Designing a minibinder against a DUF7878 domain-containing protein

The target is a DUF7878 domain-containing protein from Actinomycetes.

Target sequence: MTEVELVYDRLRTDDLRGTTQADYLVAFDAHIRLLEGDEVIYDEAGFPVVELARSLRIWLGDPGESDFEFDSMSYEEPGAIAIRNTPAGWVFGSVFAPSVWTNPAEWRAVDECCRHFIARVEADLDGLGLDPGDVLR

Starting binder: NFLEEIEKFMKEKIEKFREVLKKNADDESLRLLIRKLIKNFEIFLVGNVSDDDQAKIEAFFKDKESLEIVEDRAFKLMKEMLK

A model of the two together, with the target as the first chain:
Amino acid sequence: MTEVELVYDRLRTDDLRGTTQADYLVAFDAHIRLLEGDEVIYDEAGFPVVELARSLRIWLGDPGESDFEFDSMSYEEPGAIAIRNTPAGWVFGSVFAPSVWTNPAEWRAVDECCRHFIARVEADLDGLGLDPGDVLR
Amino acid sequence: NFLEEIEKFMKEKIEKFREVLKKNADDESLRLLIRKLIKNFEIFLVGNVSDDDQAKIEAFFKDKESLEIVEDRAFKLMKEMLK
Repeated sequence: MTEVELVYDRLRTDDLRGTTQADYLVAFDAHIRLLEGDEVIYDEAGFPVVELARSLRIWLGDPGESDFEFDSMSYEEPGAIAIRNTPAGWVFGSVFAPSVWTNPAEWRAVDECCRHFIARVEADLDGLGLDPGDVLR
Repeated sequence: NFLEEIEKFMKEKIEKFREVLKKNADDESLRLLIRKLIKNFEIFLVGNVSDDDQAKIEAFFKDKESLEIVEDRAFKLMKEMLK
């Protein structure tokens, strides 16, 4: 079983100017990667990882198991990160790398991947002295 | 031309995210958002137009004076819509 991961590094914090939720969602960028085992499915520099964590947290709180399409304040179209339910299972991908999607997985794998990513973002926000619950609400 | 398209796109984004954006966001954060959105709009356009039009789009987005006008107008639009 090949694990799907959302990981990031090089979190930038130097653009933070204010103290509202919008200020926090706009200010933080990182190098994100969507991985399946050793394969990089999608990577992007300057990605709004805090905004993604918020969007995933809201999506996971929805009782329905609808598809996820990341709809960012800063992207023209949704789907920079996408998680879609197919007859074979759940797949991860990006509209910016449309030829490669992950192998189908069970919902539990999706839930674990997303919650792990959210927890990483929450830990980084806490390390910056911010309340992750307020930023991500 | 591109100005009108960017402003239409900006109106759609501001309205969709009004509840997050609506009060006490720092002006510099809003300008940063506008710069990111304009940059990503260029990337979107380049990927979705003919080869002949790609050069025109790239030239527009490299012209610093044109971008400053677009950014200032987008910022004024955002502030007005968020009142």

All structures and outcomes here are computed predictions about the binding interface, and none is measured.

The first variant makes two changes to the binder, V20I and L32V. V20, in helix 1, rests against target A22, and L32, in helix 2, against target D15 and V26. Predicted affinity is essentially unchanged, so the starting design remains the incumbent, the best design so far. I20 additionally reaches target L25 and V32 keeps the leucine's partners, suggesting some tolerance for similar hydrophobic side chains.

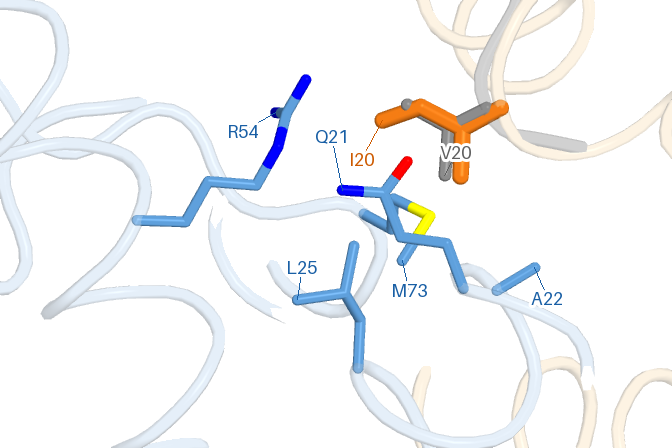
V20I near target A22 and L25, with the old side chain in gray, the new one in orange and target residues in blue. Throughout, dashed lines are the polar contacts of just the one model drawn; only those that persist from model to model count as bonds in the text.

The next variant combines V20E and L32F at those same sites with D26Y, in the loop between the helices, where D26 touches target R17 and makes a backbone hydrogen bond to target D23. Predicted affinity falls sharply. The binder cannot be placed reliably, so no contacts explain the loss. A charge in a nonpolar contact or crowding by either ring could be responsible.

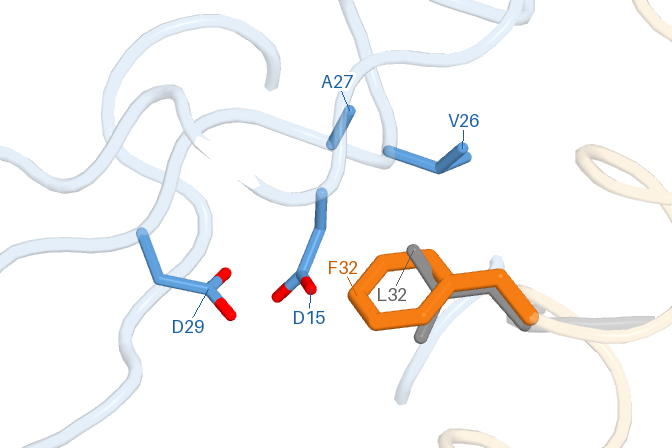
L32F beside target D15, V26, A27 and D29.

D26S is then paired with S29I. Both original residues hydrogen-bond to target D23, S29 doing so from helix 2. Predicted affinity rises, and this variant becomes the incumbent. S26 makes its own hydrogen bond to target D23, while I29 lies against target D23, V26 and A27. The pair probably covers more nonpolar surface while still giving the aspartate a polar partner.

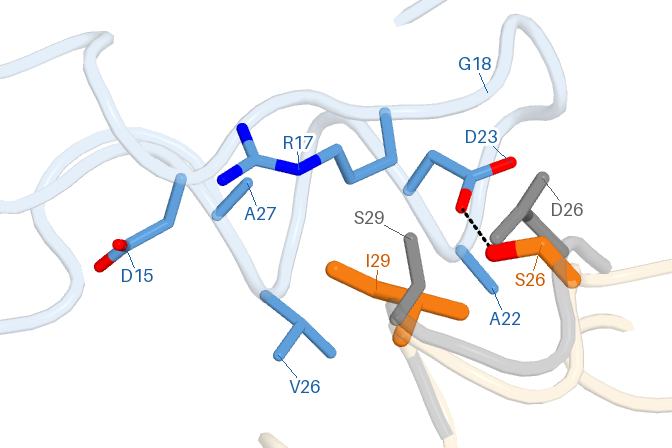
S29I and D26S with target R17, D23, V26 and A27.

K13V, N24T and I29Y come together. K13, in helix 1, forms a salt bridge with target D71, hydrogen-bonds to the backbone of target S72 and Y75, and touches target E76. Binder loop residue N24 grazes target T20, and I29 covers the patch around target V26. The fall in predicted affinity is large, and no dependable bound structure emerges. Valine cannot supply the lysine's polar bonds and tyrosine may fit poorly, but both reasons are conjecture.

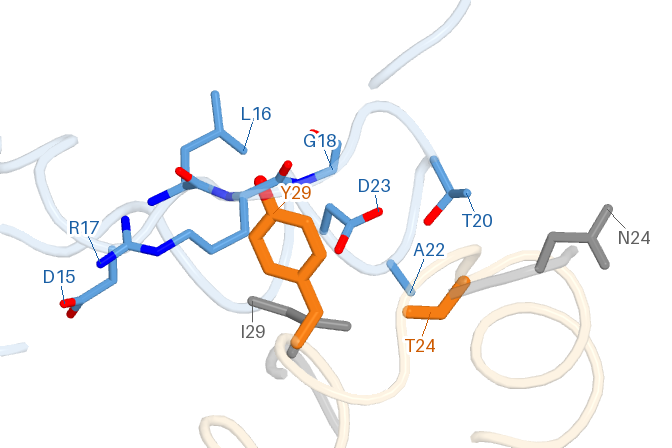
I29Y and N24T, laid onto the incumbent's pose, near target R17, T20, A22 and D23.

E12K in helix 1 and I43K in helix 2 replace residues that have no persistent contact with the target. Predicted affinity goes up, and both changes are carried forward. K12 still has no regular partner, but K43 forms a salt bridge with target E44. That bridge is the likelier cause, although added positive charge from either change may suit this acidic surface.

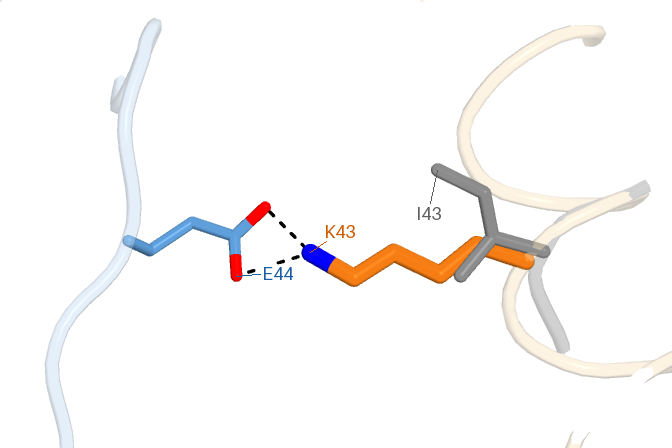
I43K beside target E44.

Next come F9M, L37I and N40Q. F9, in helix 1, touches target E76. In helix 2, L37 touches target S74, while N40 hydrogen-bonds to that serine's backbone and leans on target Y75. Predicted affinity drops steeply. The new side chains keep their packing partners, but Q40 lacks the hydrogen bond, and binder F44 loses contact with target E77 and F96. Glutamine's extra carbon may misplace its amide, though this change is not tested alone.

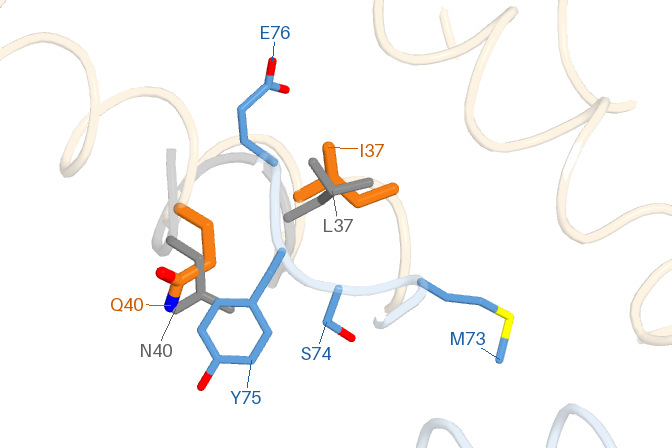
N40Q and L37I along target M73, S74, Y75 and E76.

Another variant carries N24R and F41A. N24 only brushes target T20, whereas F41, in helix 2, lies against target E76. The result is a large fall in predicted affinity. R24 is as peripheral as the asparagine, and A41 makes no lasting target contact. Loss of the ring's packing is the more plausible cause.

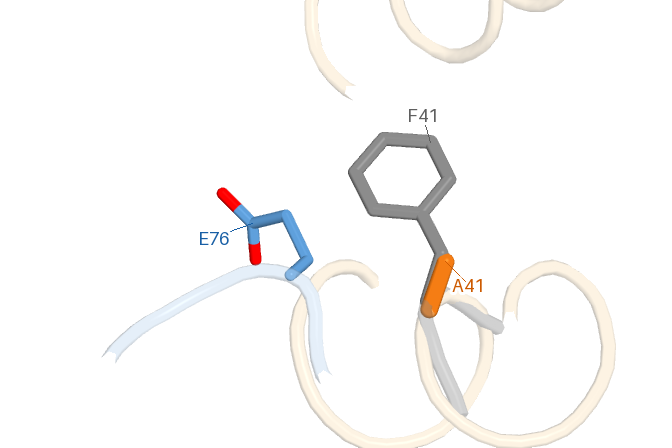
F41A beside target E76.

L21F and F41D change the helix 1 leucine that touches target M73 and, again, the ring against target E76. Predicted affinity falls far below the incumbent's. F21 still meets target M73, but D41 puts a negative charge close to target E76. Repulsion probably compounds the loss of the ring, and a cost from the bulkier F21 cannot be excluded.

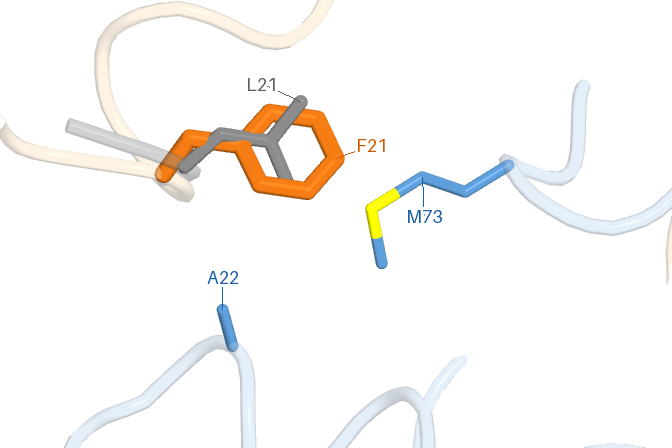
L21F near target A22 and M73.

F17I is tried with I29Y. F17, in helix 1, spans target D71, S72 and M73, and I29 covers target D23, V26 and A27. Predicted affinity falls a long way. I17 retains only target M73, and Y29 now sits on target A22 and V26. Binder K13 loses its salt bridge to target D71, although binder K36 gains one to target D15. Such scattered effects suggest that the new shapes shift how both helices sit.

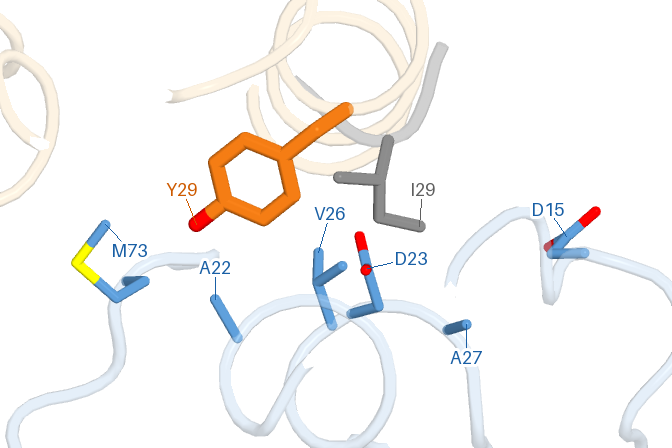
I29Y among target A22, D23, V26 and A27.

K13Q and K36H replace two lysines. K13 pairs with target D71 and bonds to the nearby backbone, while K36, in helix 2, pairs with target D29 and hydrogen-bonds to the backbone of target V26. There is a steep drop in predicted affinity. Q13 still bonds to the target backbone and H36 touches target V26, but both salt bridges are gone. Positive charge appears to matter at one or both positions.

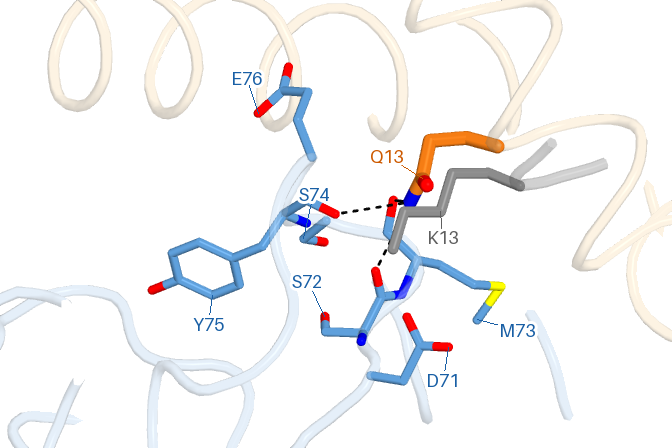
K13Q beside the target loop from D71 to E76.

F9N and K43L replace the ring against target E76 and the lysine paired with target E44. Predicted affinity is much lower. N9 stays against target E76 and adds a hydrogen bond to it, while L43 scarcely reaches target E44. The new bond apparently cannot repay the loss of the salt bridge, the aromatic surface, or both.

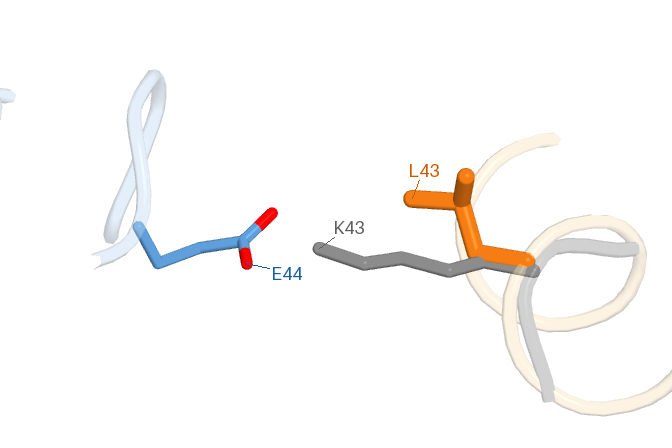
K43L next to target E44.

In helix 2, E28Q and L37W alter a glutamate that forms a salt bridge with target R17 and the leucine against target S74. Predicted affinity falls heavily. The modelled placement is too uncertain to yield contacts. Tryptophan may be too large for this site, and neutralizing binder E28 may add to the cost.

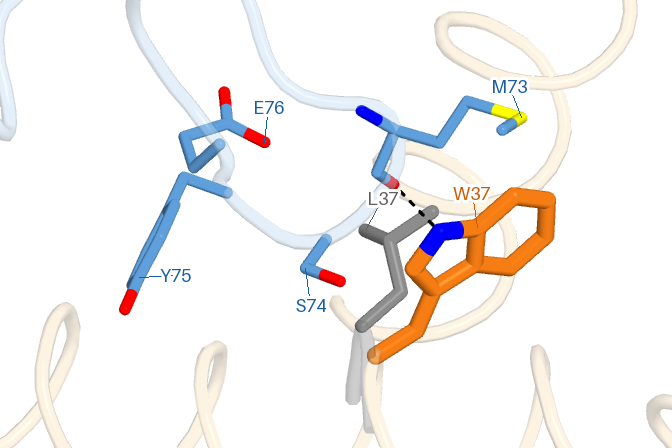
L37W with target M73, S74, Y75 and E76.

K13R, F17H and I29R change the lysine bonded into the target D71 loop, the ring beside target M73 and the isoleucine on target V26 and A27. Predicted affinity again drops sharply, with no trustworthy arrangement of the complex to show why. Arginine may not reproduce lysine's bonding geometry at position 13, and it brings charge to a partly nonpolar patch at position 29.

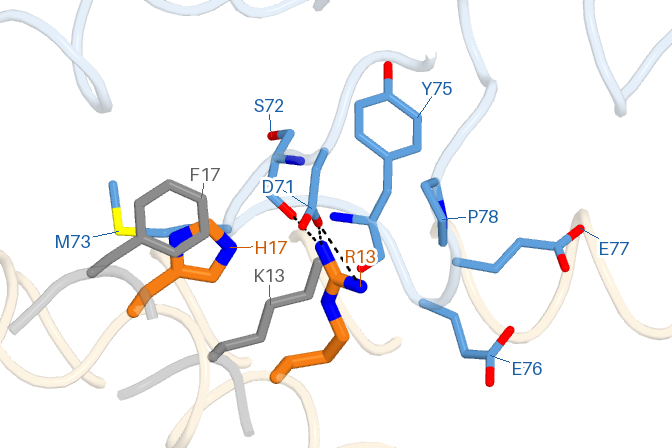
K13R and F17H near target D71, S72, M73, Y75 and E76.

F17N, L37F and F44Q are made together. F17 lies across target D71 to M73, L37 touches target S74, and F44, in helix 2, meets target E77 and F96. Predicted affinity rises, and all three changes enter the incumbent. F37 extends along target S74, Y75 and E76, whereas N17 keeps only target M73 and Q44 only target F96. The broader packing of F37 is a plausible source of the gain, but the changes are not separated. Neither of the old rings is indispensable in this combination.

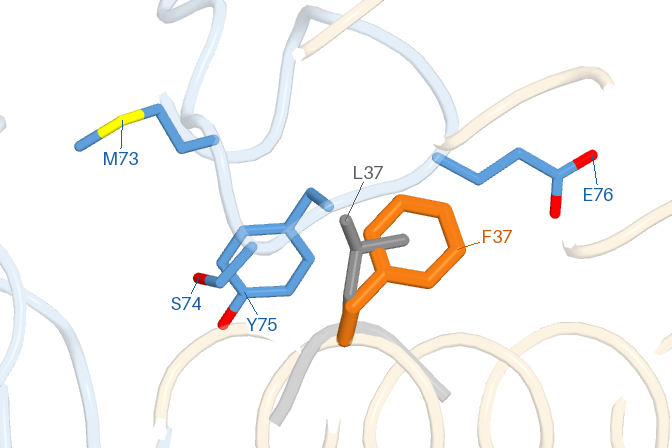
L37F alongside target M73, S74, Y75 and E76.

V20I returns with V46L and N48K. V20 touches target A22, while V46 in helix 2 and N48 in the following loop have no regular target partner. Predicted affinity holds about level, and the incumbent stays. I20 reaches target L25 and K48 forms a salt bridge with target E77, while binder I29 loses target A27. An exposed salt bridge may gain little, since water already solvates both charges well.

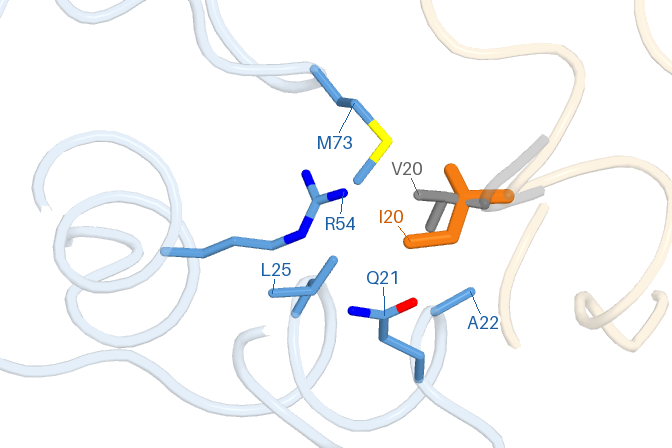
V20I with target Q21, A22, L25, R54 and M73.

N17Y is combined with I38Q. N17 touches target M73, and I38, in helix 2, makes no sustained target contact. Predicted affinity falls by a wide margin. Y17 meets target S72 and M73 and hydrogen-bonds to the backbone of target D71, while Q38 stays off the interface, so the contacts do not explain the result. One possibility is that I38 supports the binder's own fold.

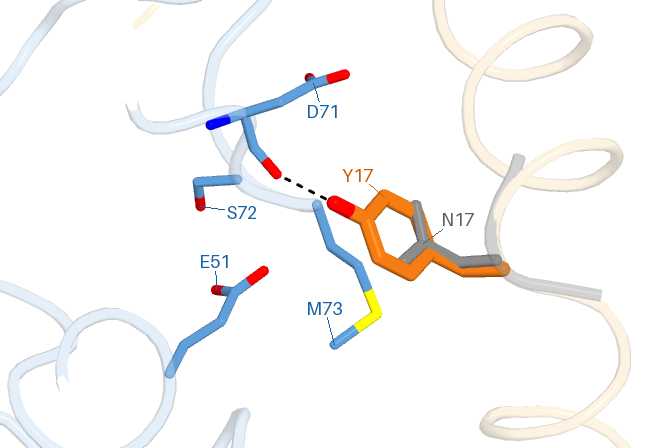
N17Y near target E51, D71, S72 and M73.

N24Q and F37I change the loop residue that skims target T20 and the ring along target S74 to E76. Predicted affinity falls. Q24 gains hydrogen bonds involving target T20, Q21 and A22, but I37 makes only glancing contact with target M73 and S74, and binder F41 loses target E76. Weaker packing by helix 2 seems to outweigh the added loop bonds.

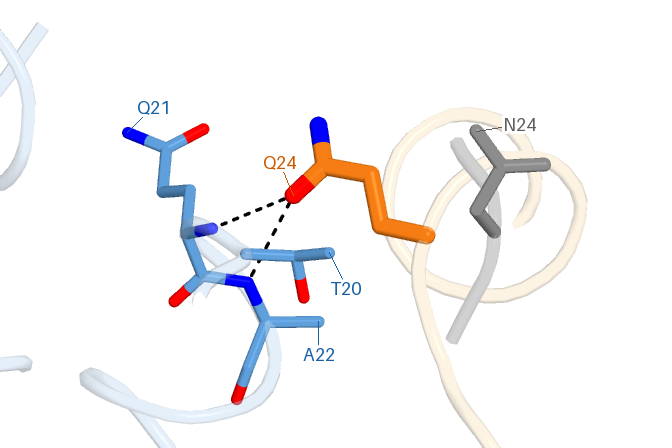
N24Q beside target T20, Q21 and A22.

N17Y appears again, now with K16L. In helix 1, K16 forms a salt bridge with target D71 and N17 rests on target M73. Predicted affinity goes down. Y17 makes the same contacts as before, while L16 hardly meets target D71. The lost bridge is a likely cost, though the tyrosine, shared by two losing variants, may also be unfavorable.

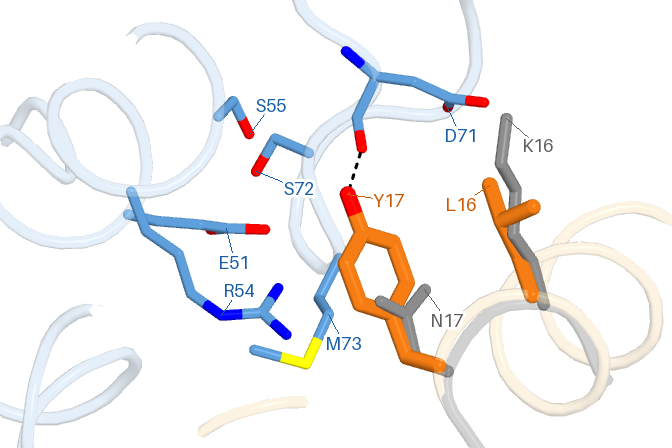
N17Y and K16L with target R54, D71, S72 and M73.

V20I, N24Q and I29S alter the valine on target A22, the asparagine near target T20 and the isoleucine over target D23, V26 and A27. Predicted affinity declines. I20 adds target L25, Q24 makes a backbone hydrogen bond to target T20, and S29 bonds to target D23 but leaves target V26 and A27. Since V20I appears in two neutral variants, lost nonpolar packing at position 29 is the likelier cause, though N24Q may contribute.

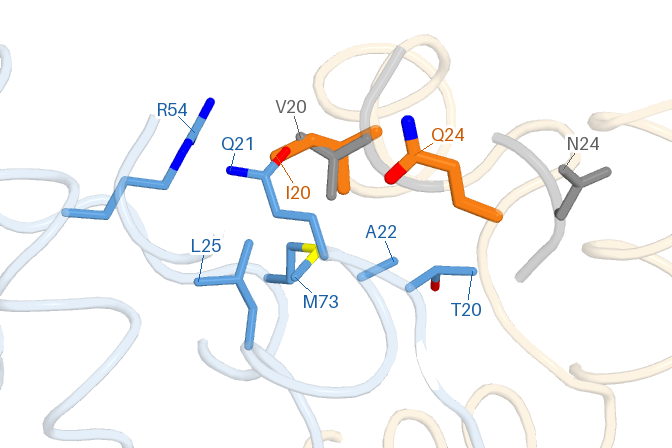
V20I and N24Q near target T20, Q21, A22 and L25.

The best design overall carries E12K, F17N, D26S, S29I, L37F, I43K and F44Q. Its predicted affinity is far above that of the start, and its interface is modelled with confidence.

Final binder: NFLEEIEKFMKKKIEKNREVLKKNASDEILRLLIRKFIKNFEKQLVGNVSDDDQAKIEAFFKDKESLEIVEDRAFKLMKEMLK

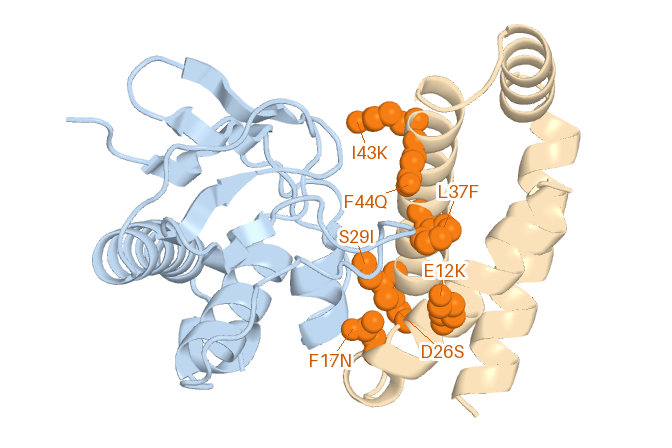
The whole final complex, with the target in pale blue, the binder in pale orange and the side chains that differ from the start as orange spheres.

The predictions favor a binder whose two helices pack around the target loop from D71 to E76 and the nearby target patch at V26 and A27, with lysines facing the surrounding acids. Binder K13 and K16 pair with target D71, binder K36 with target D29, and binder K43 with target E44. Binder K13, K36 and N40 also hydrogen-bond to the target backbone, so side-chain length and shape probably matter there.

For packing, the predictions favor isoleucine at binder position 29 and phenylalanine at 9, 37 and 41, supported by aliphatic residues at 20, 21, 32 and 33. Serine at 26, asparagine at 17 and glutamine at 44 are compatible with this arrangement. Because every variant combines changes, each single-position preference remains an inference.

The changes to avoid, on these predictions, are removing the interface lysines, lengthening binder N40, and putting alanine or an acid at binder position 41. Tyrosine, arginine or serine at 29, isoleucine or tryptophan at 37, and tyrosine at 17 also look unfavorable. Extra polar bonds at the rim are not expected to make up for lost packing at the center.